# Nanobody changes at a strand of a plant B3 domain

A tyrosine on a β-strand, with nonpolar residues and glutamates nearby, marked the binding site on this target, a TF-B3 domain-containing protein from Salicaceae.

Target sequence: MEVLMEKKLSQTDIEYRLAFPTSSLRAFPMPEGETAVYFEATDTLENEWNFRLSIRGENDRYTKPVITGDWLQFVRDKGLKVGDKIFLTREEGVNGVRYSIRAERKIFKVWANVQ

Starting nanobody sequence: QVQLQESGGGLVQAGGSLRLSCTTSGFTISDYALSWFRQAPGEEREFVGAIRGNGGNIDYADSVKGRFTISRDNAKNTFYLQMNSLKTEDTAVYYCAAGAYGVGSGRREEFYKYWGQGTQVTVSS

Modelled complex:
């Protein structure tokens, strides 16, 4: 199991798109000439979410990779707020790569799962 | 430029078989997820099946499992839908599609950037 991202959500993450670390791009091989890929992630209730990972053209201003697609719907469905923590993980299985997504919220200095 | 073109559609009796081909150009099919969708008149386009370019997961809609088989020939840049035990409910326009190498079941249309024009399959009783 590989942790691709563990981060606290910013206001921009809640309102527009999820910033994604460049160091984790290797987990999403892209064909030459493509700047985006869709992937499915499963949440802790076994719901599937279709996320879109995209990178802007490198010859413009530098920008971080971002996740869109179902992201804002996931935010609304889970009631995510600024400061909540998101985990995106990758696992190699018999049927290929799988992605899982989950969130945690800090309540009185203790992180608790957001279902 | 990326292009996909379906062929092999036609009229077939219920219980019969038909093989659809999707000929591709402008990309290496092993680098892409490849899928078939279908659309019956007055209905939304629905997922039929998908195969990943690396020979990984193959997934089928429940309504076609055991009757339909997806395969590919990387050397010919072509992938196929073998349809057996056809039913009148299988009557539809069939589309092939390709998307950047993605992960998961591949059931949603937004996953696929490139689409063919469609080929009609009509199953008569």
């Amino acid at each position: 199991m590989e942790v691709l991202m563990e981060k606290k959500l910013s206001q921009t993450d809640i309102e527009y798109r999820l910033a994604f670390p460049t160091s984790s791009l290797r987990a999403f091989p892209m064909p030459e000439g493509e700047t985006a890929v869709y992937f499915e992630a499963t949440d802790t209730l076994e719901n599937e979410w279709n996320f879109r990972l995209s990178i802007r053209g490198e010859n413009d201003r530098y920008t971080k990779p971002v996740i869109t697609g179902d992201w804002l719907q996931f935010v609304r469905d889970k009631g995510l707020k600024v400061g909540d923590k998101i985990f995106l993980t990758r696992e190699e299985g018999v049927n290929g790569v799988r992605y899982s997504i989950r969130a945690e919220r800090k309540i009185f200095k203790v992180w608790a799962n957001v279902q | 430029q990326v292009q996909l073109q379906e062929s092999g559609g036609g009229l077939v009796q219920a219980g019969g078989s038909l093989r659809l081909s999707c000929t591709t150009s402008g990309f290496t099919i092993s680098d892409y997820a490849l899928s078939w969708f279908r659309q019956a008149p007055g209905e939304e386009r629905e997922f039929v099946g998908a195969i990943r370019g690396n020979g990984g997961n193959i997934d089928y809609a429940d309504s076609v499992k055991g009757r339909f088989t997806i395969s590919r020939d990387n050397a010919k840049n072509t992938f196929y839908l073998q349809m057996n035990s056809l039913k009148t409910e299988d009557t539809a326009v069939y589309y092939c599609a390709a998307g950047a190498y993605g992960v998961g079941s591949g059931r949603r249309e937004e996953f696929y950037k490139y689409w063919g024009q469609g080929t009609q399959v009509t199953v008569s009783s």

All structures were predicted, and effects on binding were computed from their interfaces rather than measured. Numbering runs sequentially along each chain, not by an antibody scheme, making that tyrosine target Tyr38.

## Candidate 1

Changing Gly102 to Val and Val103 to Asn in the nanobody's CDR3 gave a better predicted binder than the start. Where glycine had only grazed the surface, Val102 packed against target Val37 and Tyr99 and formed a backbone hydrogen bond with Tyr38. Asn103 bonded to the target's Glu40 backbone, although binder Ser105 lost its bonds to Glu40. Both changes entered the current lead.

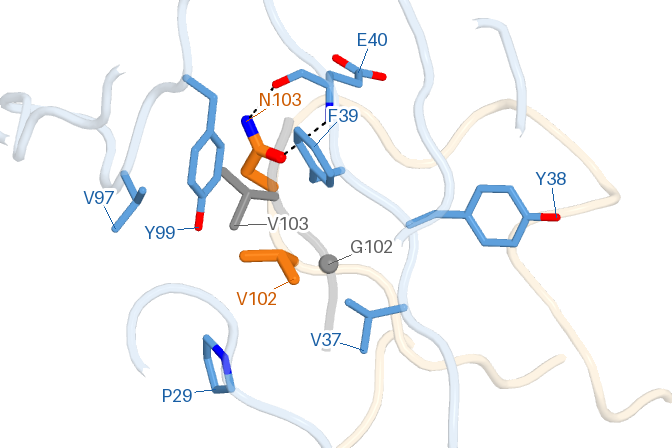
Gly102 to Val and Val103 to Asn, old side chains gray and new orange, with target Val37, Tyr38, Glu40 and Tyr99 in blue. Each close-up shows one of several predicted models, with close polar atoms joined by dashes; the text follows the consensus of the predictions, so the two can differ.

## Candidate 2

With Ala100 to Ile and Gly104 to Arg in CDR3, the design scored far below the current lead. Ile100 added contact with target Glu34, while Arg104 rested on target Asn95, close to Arg98. Repulsion between the arginines may have contributed, but neither change was tested alone.

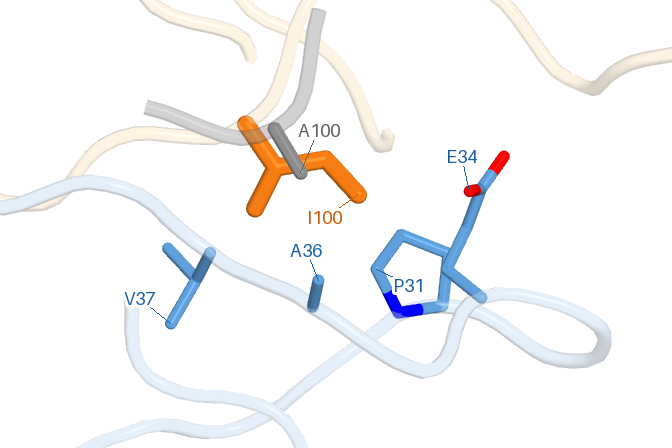
Ala100 to Ile beside target Pro31, Glu34 and Val37.

## Candidate 3

Val102 to Phe, Gly104 to Glu and Tyr114 to His, all in CDR3, made a far poorer predicted binder. Previously, Val102 had lain against target Val37 and Tyr99, and Tyr114 had hydrogen-bonded to target Glu34. The new complex could not be modelled reliably, leaving the cause open.

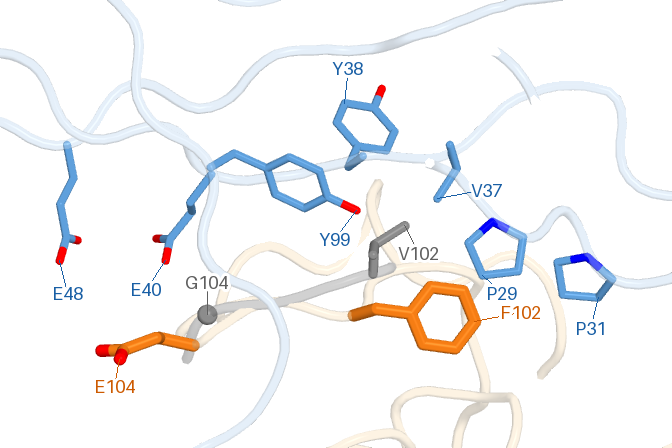
Val102 to Phe and Gly104 to Glu near target Val37, Glu40 and Tyr99.

## Candidate 4

Ala100 to Leu was far superior by the score and became the current lead. Leucine kept alanine's contacts with target Pro31, Val37 and the Tyr38 backbone, and also reached Glu34. Binder Val102 traded target Val37 for Phe28 and Phe39. The longer nonpolar side chain probably filled space that alanine had left empty.

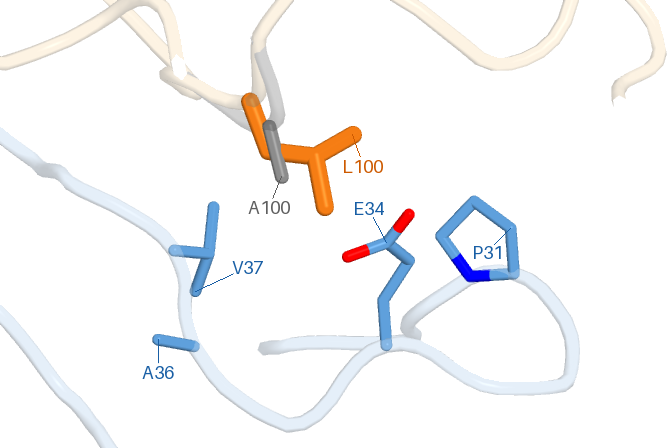
Ala100 to Leu among target Pro31, Glu34 and Val37.

## Candidate 5

Shortening Leu100 to Val gave a design predicted to bind more weakly than the current lead. Valine retained the backbone bond but fell short of target Glu34, and binder Val102 lost target Phe28 and Phe39. Leucine's reach thus seemed to help seat the neighbouring part of the loop.

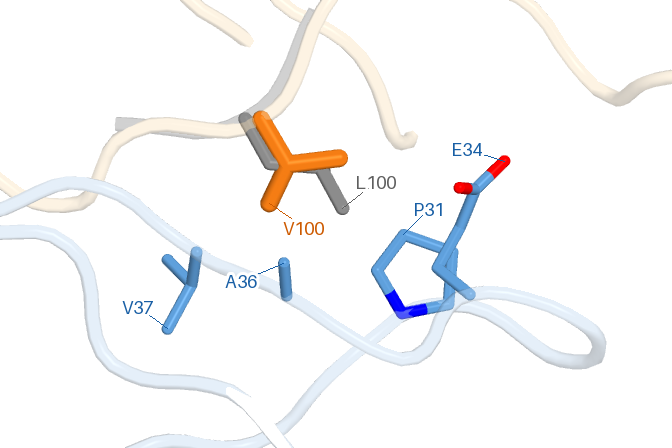
Leu100 to Val with target Pro31, Glu34 and Val37.

## Candidate 6

Tyr32 to Asn in CDR1, combined with Leu100 to Val and Arg108 to Tyr in CDR3, scored far below the current lead. No dependable placement emerged. The changes removed side chains that had hydrogen-bonded to target Glu34 (Tyr32) and formed a salt bridge with target Asp70 (Arg108), but their separate costs were unknown.

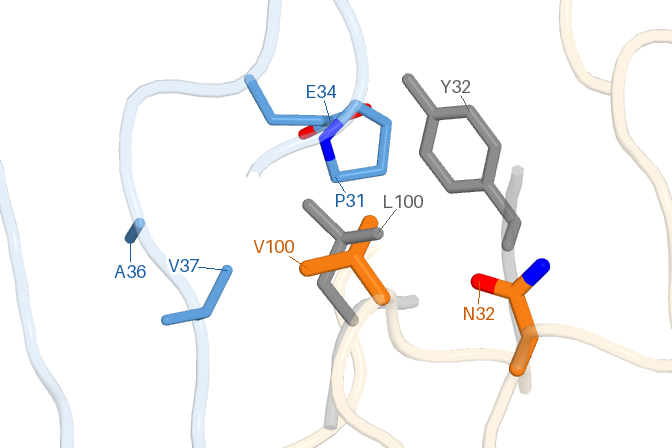
Leu100 to Val and Tyr32 to Asn near target Pro31 and Glu34.

## Candidate 7

The combination of Arg52 to Ile in CDR2 with Phe111 to Leu and Tyr114 to Ser in CDR3 was far inferior by the score. Binder position 52 made no lasting contact either way. Leu111 kept target Tyr38 but not Asn50, and Ser114 lost tyrosine's packing and hydrogen bond with target Glu34. The smaller CDR3 side chains probably lacked the reach.

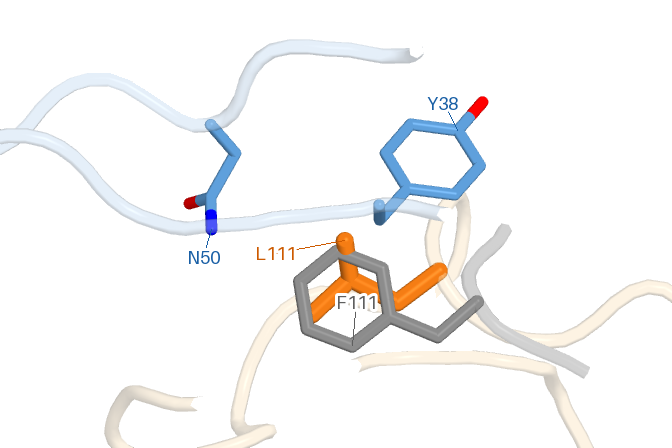
Phe111 to Leu beside target Tyr38 and Asn50.

## Candidate 8

Asp31 to Tyr in CDR1 and Asn103 to Phe in CDR3 produced a far poorer predicted binder, with an uncertain placement. Asp31 had touched target Pro31. A phenylalanine side chain cannot reproduce asparagine's hydrogen bond to the target's Glu40 backbone, which was one possible cause.

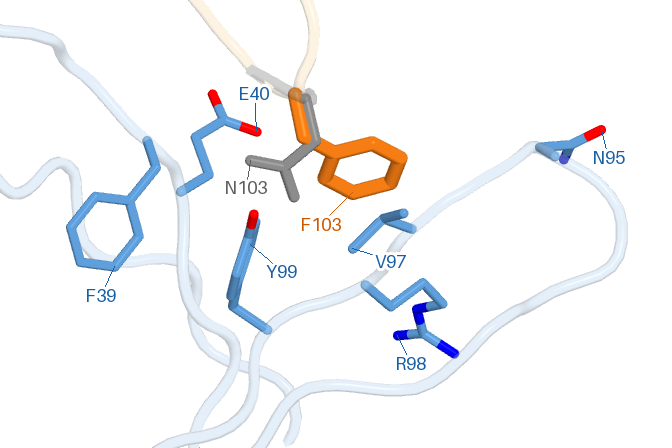
Asn103 to Phe near target Glu40, Val97 and Tyr99.

## Candidate 9

Carrying Asn57 to Tyr in CDR2 and Leu100 to Ile, this candidate scored below the current lead. Asn57 had skimmed target Asn95, and Tyr57 found no stable partner. Isoleucine touched the same target residues as leucine, so the contacts did not explain the drop, though its different branching may have mattered.

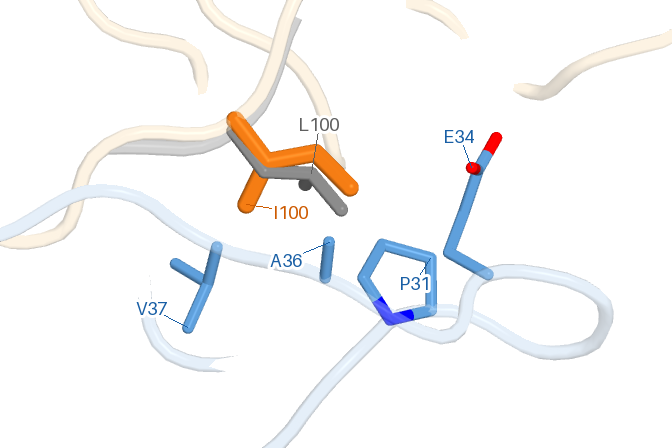
Leu100 to Ile among target Pro31, Glu34 and Val37.

## Candidate 10

With Tyr101 to Ser alone, the nanobody was predicted to bind far more weakly. This CDR3 tyrosine had packed against target Tyr38, whereas serine only brushed Val37 and Tyr38. In this version of the loop, nothing appeared to compensate for the missing ring.

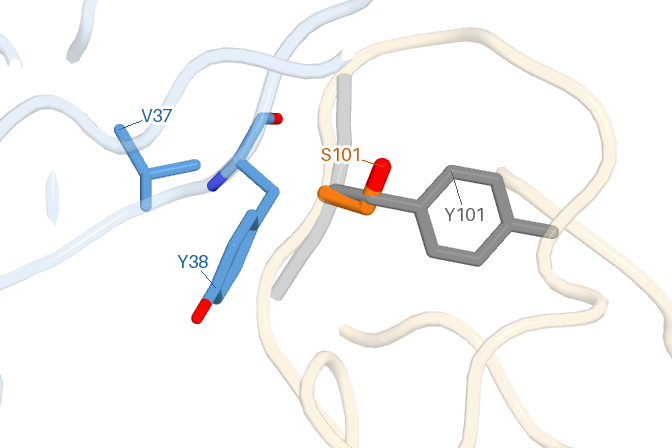
Tyr101 to Ser beside target Val37 and Tyr38.

## Candidate 11

Gly99 to Met, Tyr101 to Ser and Ser105 to Val together scored above the current lead and were all carried forward. Met99 packed against target Tyr38, which glycine had not, and Ser101 lay against it too. Val105 formed backbone hydrogen bonds to target Tyr38 and Glu40, where serine had only grazed Glu40.

Elsewhere, binder Leu100 reached target Met30 and binder Glu110 bonded to target Arg52, while CDR1 lost its packing against target Pro31. The effect of serine at 101 evidently depended on its neighbours, with Met99 perhaps replacing the lost ring's packing.

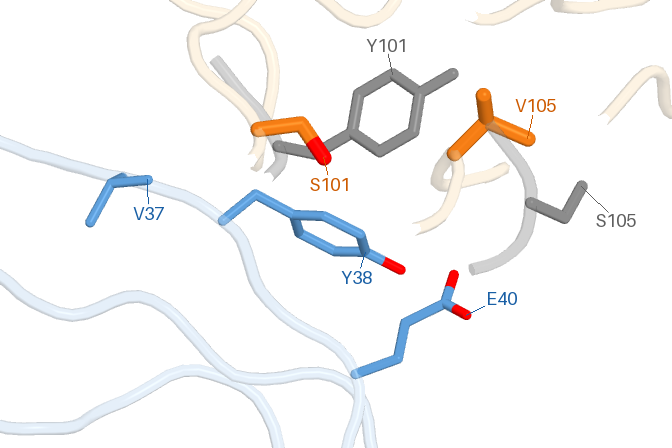
Tyr101 to Ser and Ser105 to Val with target Val37, Tyr38 and Glu40.

## Candidate 12

Ser101 to Asn was far inferior to the new current lead by the score. Asparagine still touched target Tyr38, but binder Leu100, Val102 and Glu110 lost target Met30, Val37 and Arg52, respectively. The larger side chain may have displaced the surrounding loop.

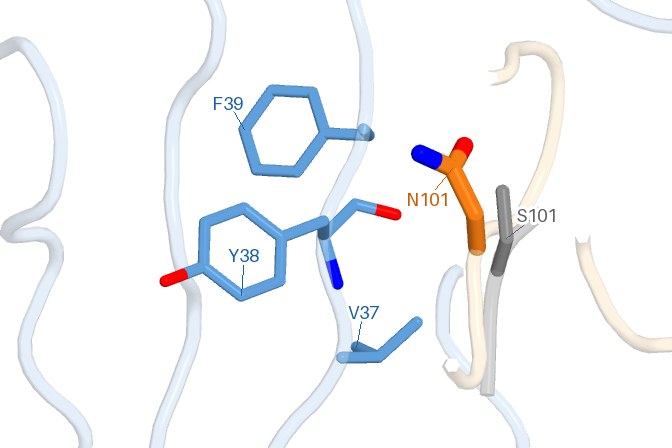
Ser101 to Asn near target Val37, Tyr38 and Phe39.

## Candidate 13

Met99 to Val, Gly104 to Ser and Glu110 to Asp yielded a poorer predicted binder. Val99 stayed against target Tyr38, and Ser104 gained a hydrogen bond to target Asn50. However, Asp110 lacked the backbone bond to target Arg52, and binder Val105 lost its bond to target Glu40. The losses apparently outweighed the gain.

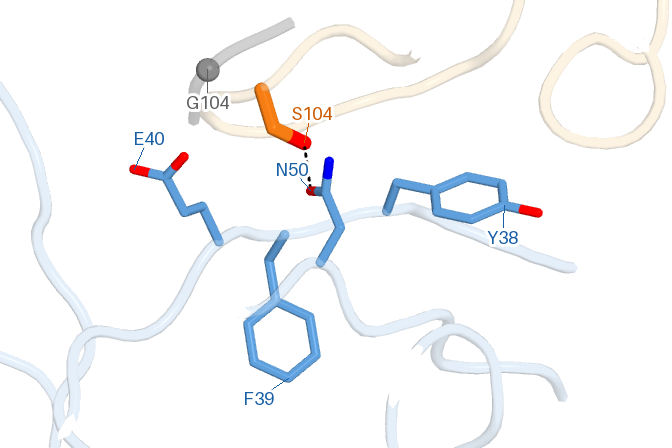
Gly104 to Ser beside target Tyr38, Glu40 and Asn50.

## Candidate 14

After Ser101 to Tyr, Val105 to Ser and Glu110 to Asp, the design scored far below the current lead. Neither Tyr101 nor Asp110 held a consistent contact, and Ser105 lacked valine's backbone bonds to target Tyr38 and Glu40. Tyrosine may no longer have fitted at 101 with binder Met99 present.

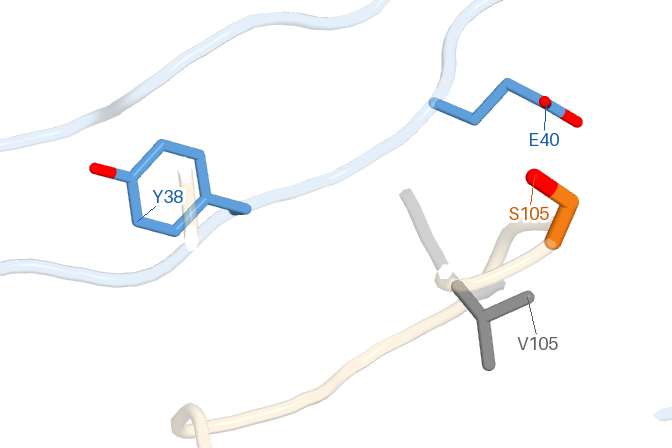
Val105 to Ser with target Tyr38 and Glu40.

## Candidate 15

Val102 to Trp, Asn103 to Thr and Gly104 to Trp gave a nanobody predicted to bind far more weakly. The original residues had run along target Val37 to Glu40. Bulky tryptophans may have crowded this strand, but the model was too uncertain to show it.

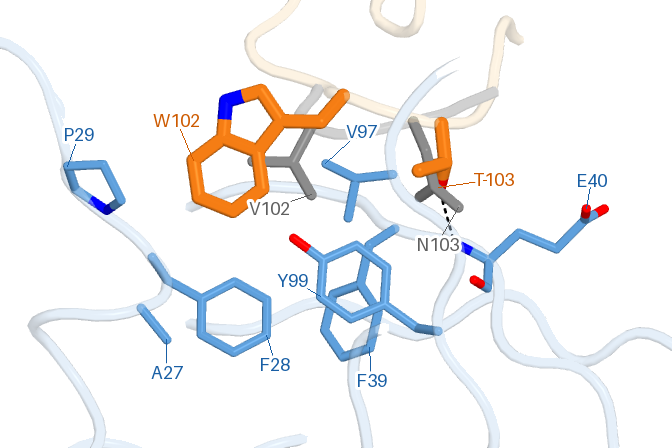
Val102 to Trp and Asn103 to Thr near target Phe28, Phe39, Glu40 and Tyr99.

## Candidate 16

Pairing Met99 to Tyr with Val102 to Ile proved inferior by the score. Both new residues kept their predecessors' contacts, yet binder Ser101 lost target Tyr38, and binder Glu110 and Phe111 lost target Arg52. The added bulk possibly shifted other parts of CDR3.

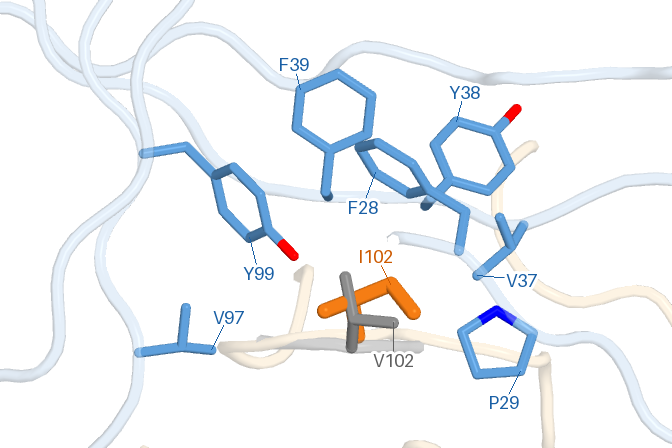
Val102 to Ile among target Phe28, Val37, Phe39 and Tyr99.

## Candidate 17

Arg108 to Asn with Glu110 to Gln scored about level with the current lead, which was retained. Asn108 gave up the salt bridge to target Asp70, suggesting that it contributed little. Gln110 preserved the backbone bond to target Arg52, an interaction that requires no side-chain charge.

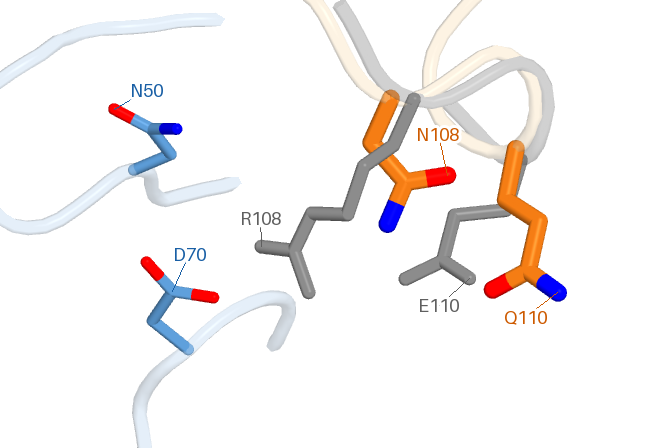
Arg108 to Asn and Glu110 to Gln with target Asn50 and Asp70.

## Candidate 18

Gly106 to Asp in CDR3 made a poorer predicted binder. Aspartate packed against and hydrogen-bonded to target Tyr38, which glycine had scarcely met. Meanwhile, binder Val102 lost target Val37 and Phe39, and binder Val105 lost its bond to target Glu40. The local gain seemed to come at the expense of the wider fit.

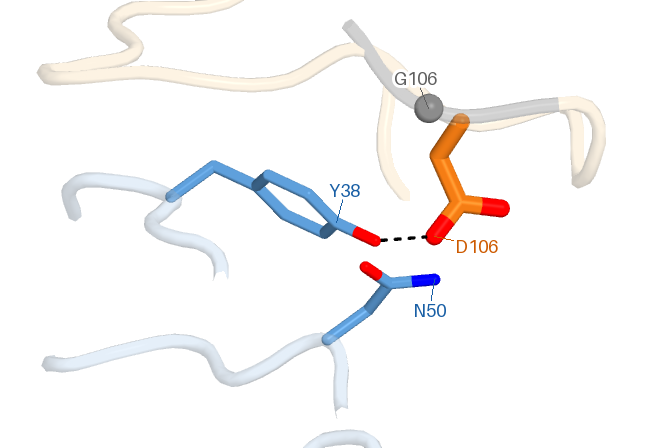
Gly106 to Asp beside target Tyr38 and Asn50.

## Candidate 19

Met99 to Phe and Leu100 to Phe scored far below the current lead. The rings touched the same target residues as before, but binder Val105 lost its bond to target Glu40, and binder Glu110 and Phe111 parted from target Arg52. Rigid rings may have fitted less easily than flexible chains.

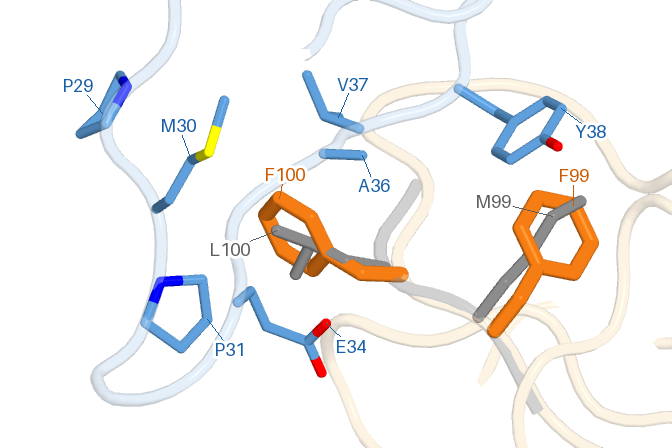
Met99 to Phe and Leu100 to Phe near target Met30, Pro31, Glu34 and Tyr38.

## The final design

Candidate 11 was the best overall and was predicted to bind far more tightly than the start. It carried Gly99 to Met, Ala100 to Leu, Tyr101 to Ser, Gly102 to Val, Val103 to Asn and Ser105 to Val, and its interface was modelled with confidence.

Final sequence: QVQLQESGGGLVQAGGSLRLSCTTSGFTISDYALSWFRQAPGEEREFVGAIRGNGGNIDYADSVKGRFTISRDNAKNTFYLQMNSLKTEDTAVYYCAAMLSVNGVGRREEFYKYWGQGTQVTVSS

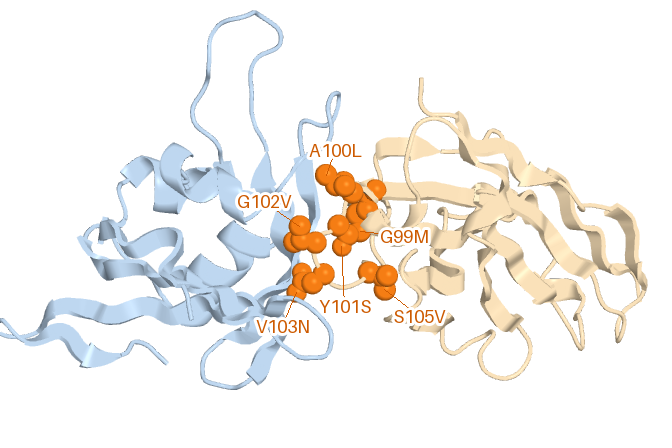
The final complex, target pale blue and binder pale orange, with side chains that differ from the start as orange spheres.

## What the target wanted from a binder

The predictions favored a CDR3 whose backbone paired with target Tyr38 through binder positions 100 and 102. Leucine was preferred at 100, against target Met30, Pro31, Glu34 and Val37. Compact valine suited 102, against target Phe28, Val37, Phe39 and Tyr99.

Around that core, the favored binder combined flexible Met99, small Ser101, hydrogen-bonding Asn103 and backbone-bonded Val105, with serine acceptable only alongside the changes at 99 and 105. Binder Tyr32, Lys113 and Tyr114 offered target Glu34 hydrogen bonds and a positive charge, while aromatic Phe111 covered target Tyr38, Asn50 and Arg52. The charges at binder 108 and 110 appeared dispensable when removed together.

The predictions disfavored designs with aromatic rings at binder 99, 100, 102 or 103, replacements for Gly104 or Gly106, or smaller residues at 111 and 114, although most of that evidence came from combined changes.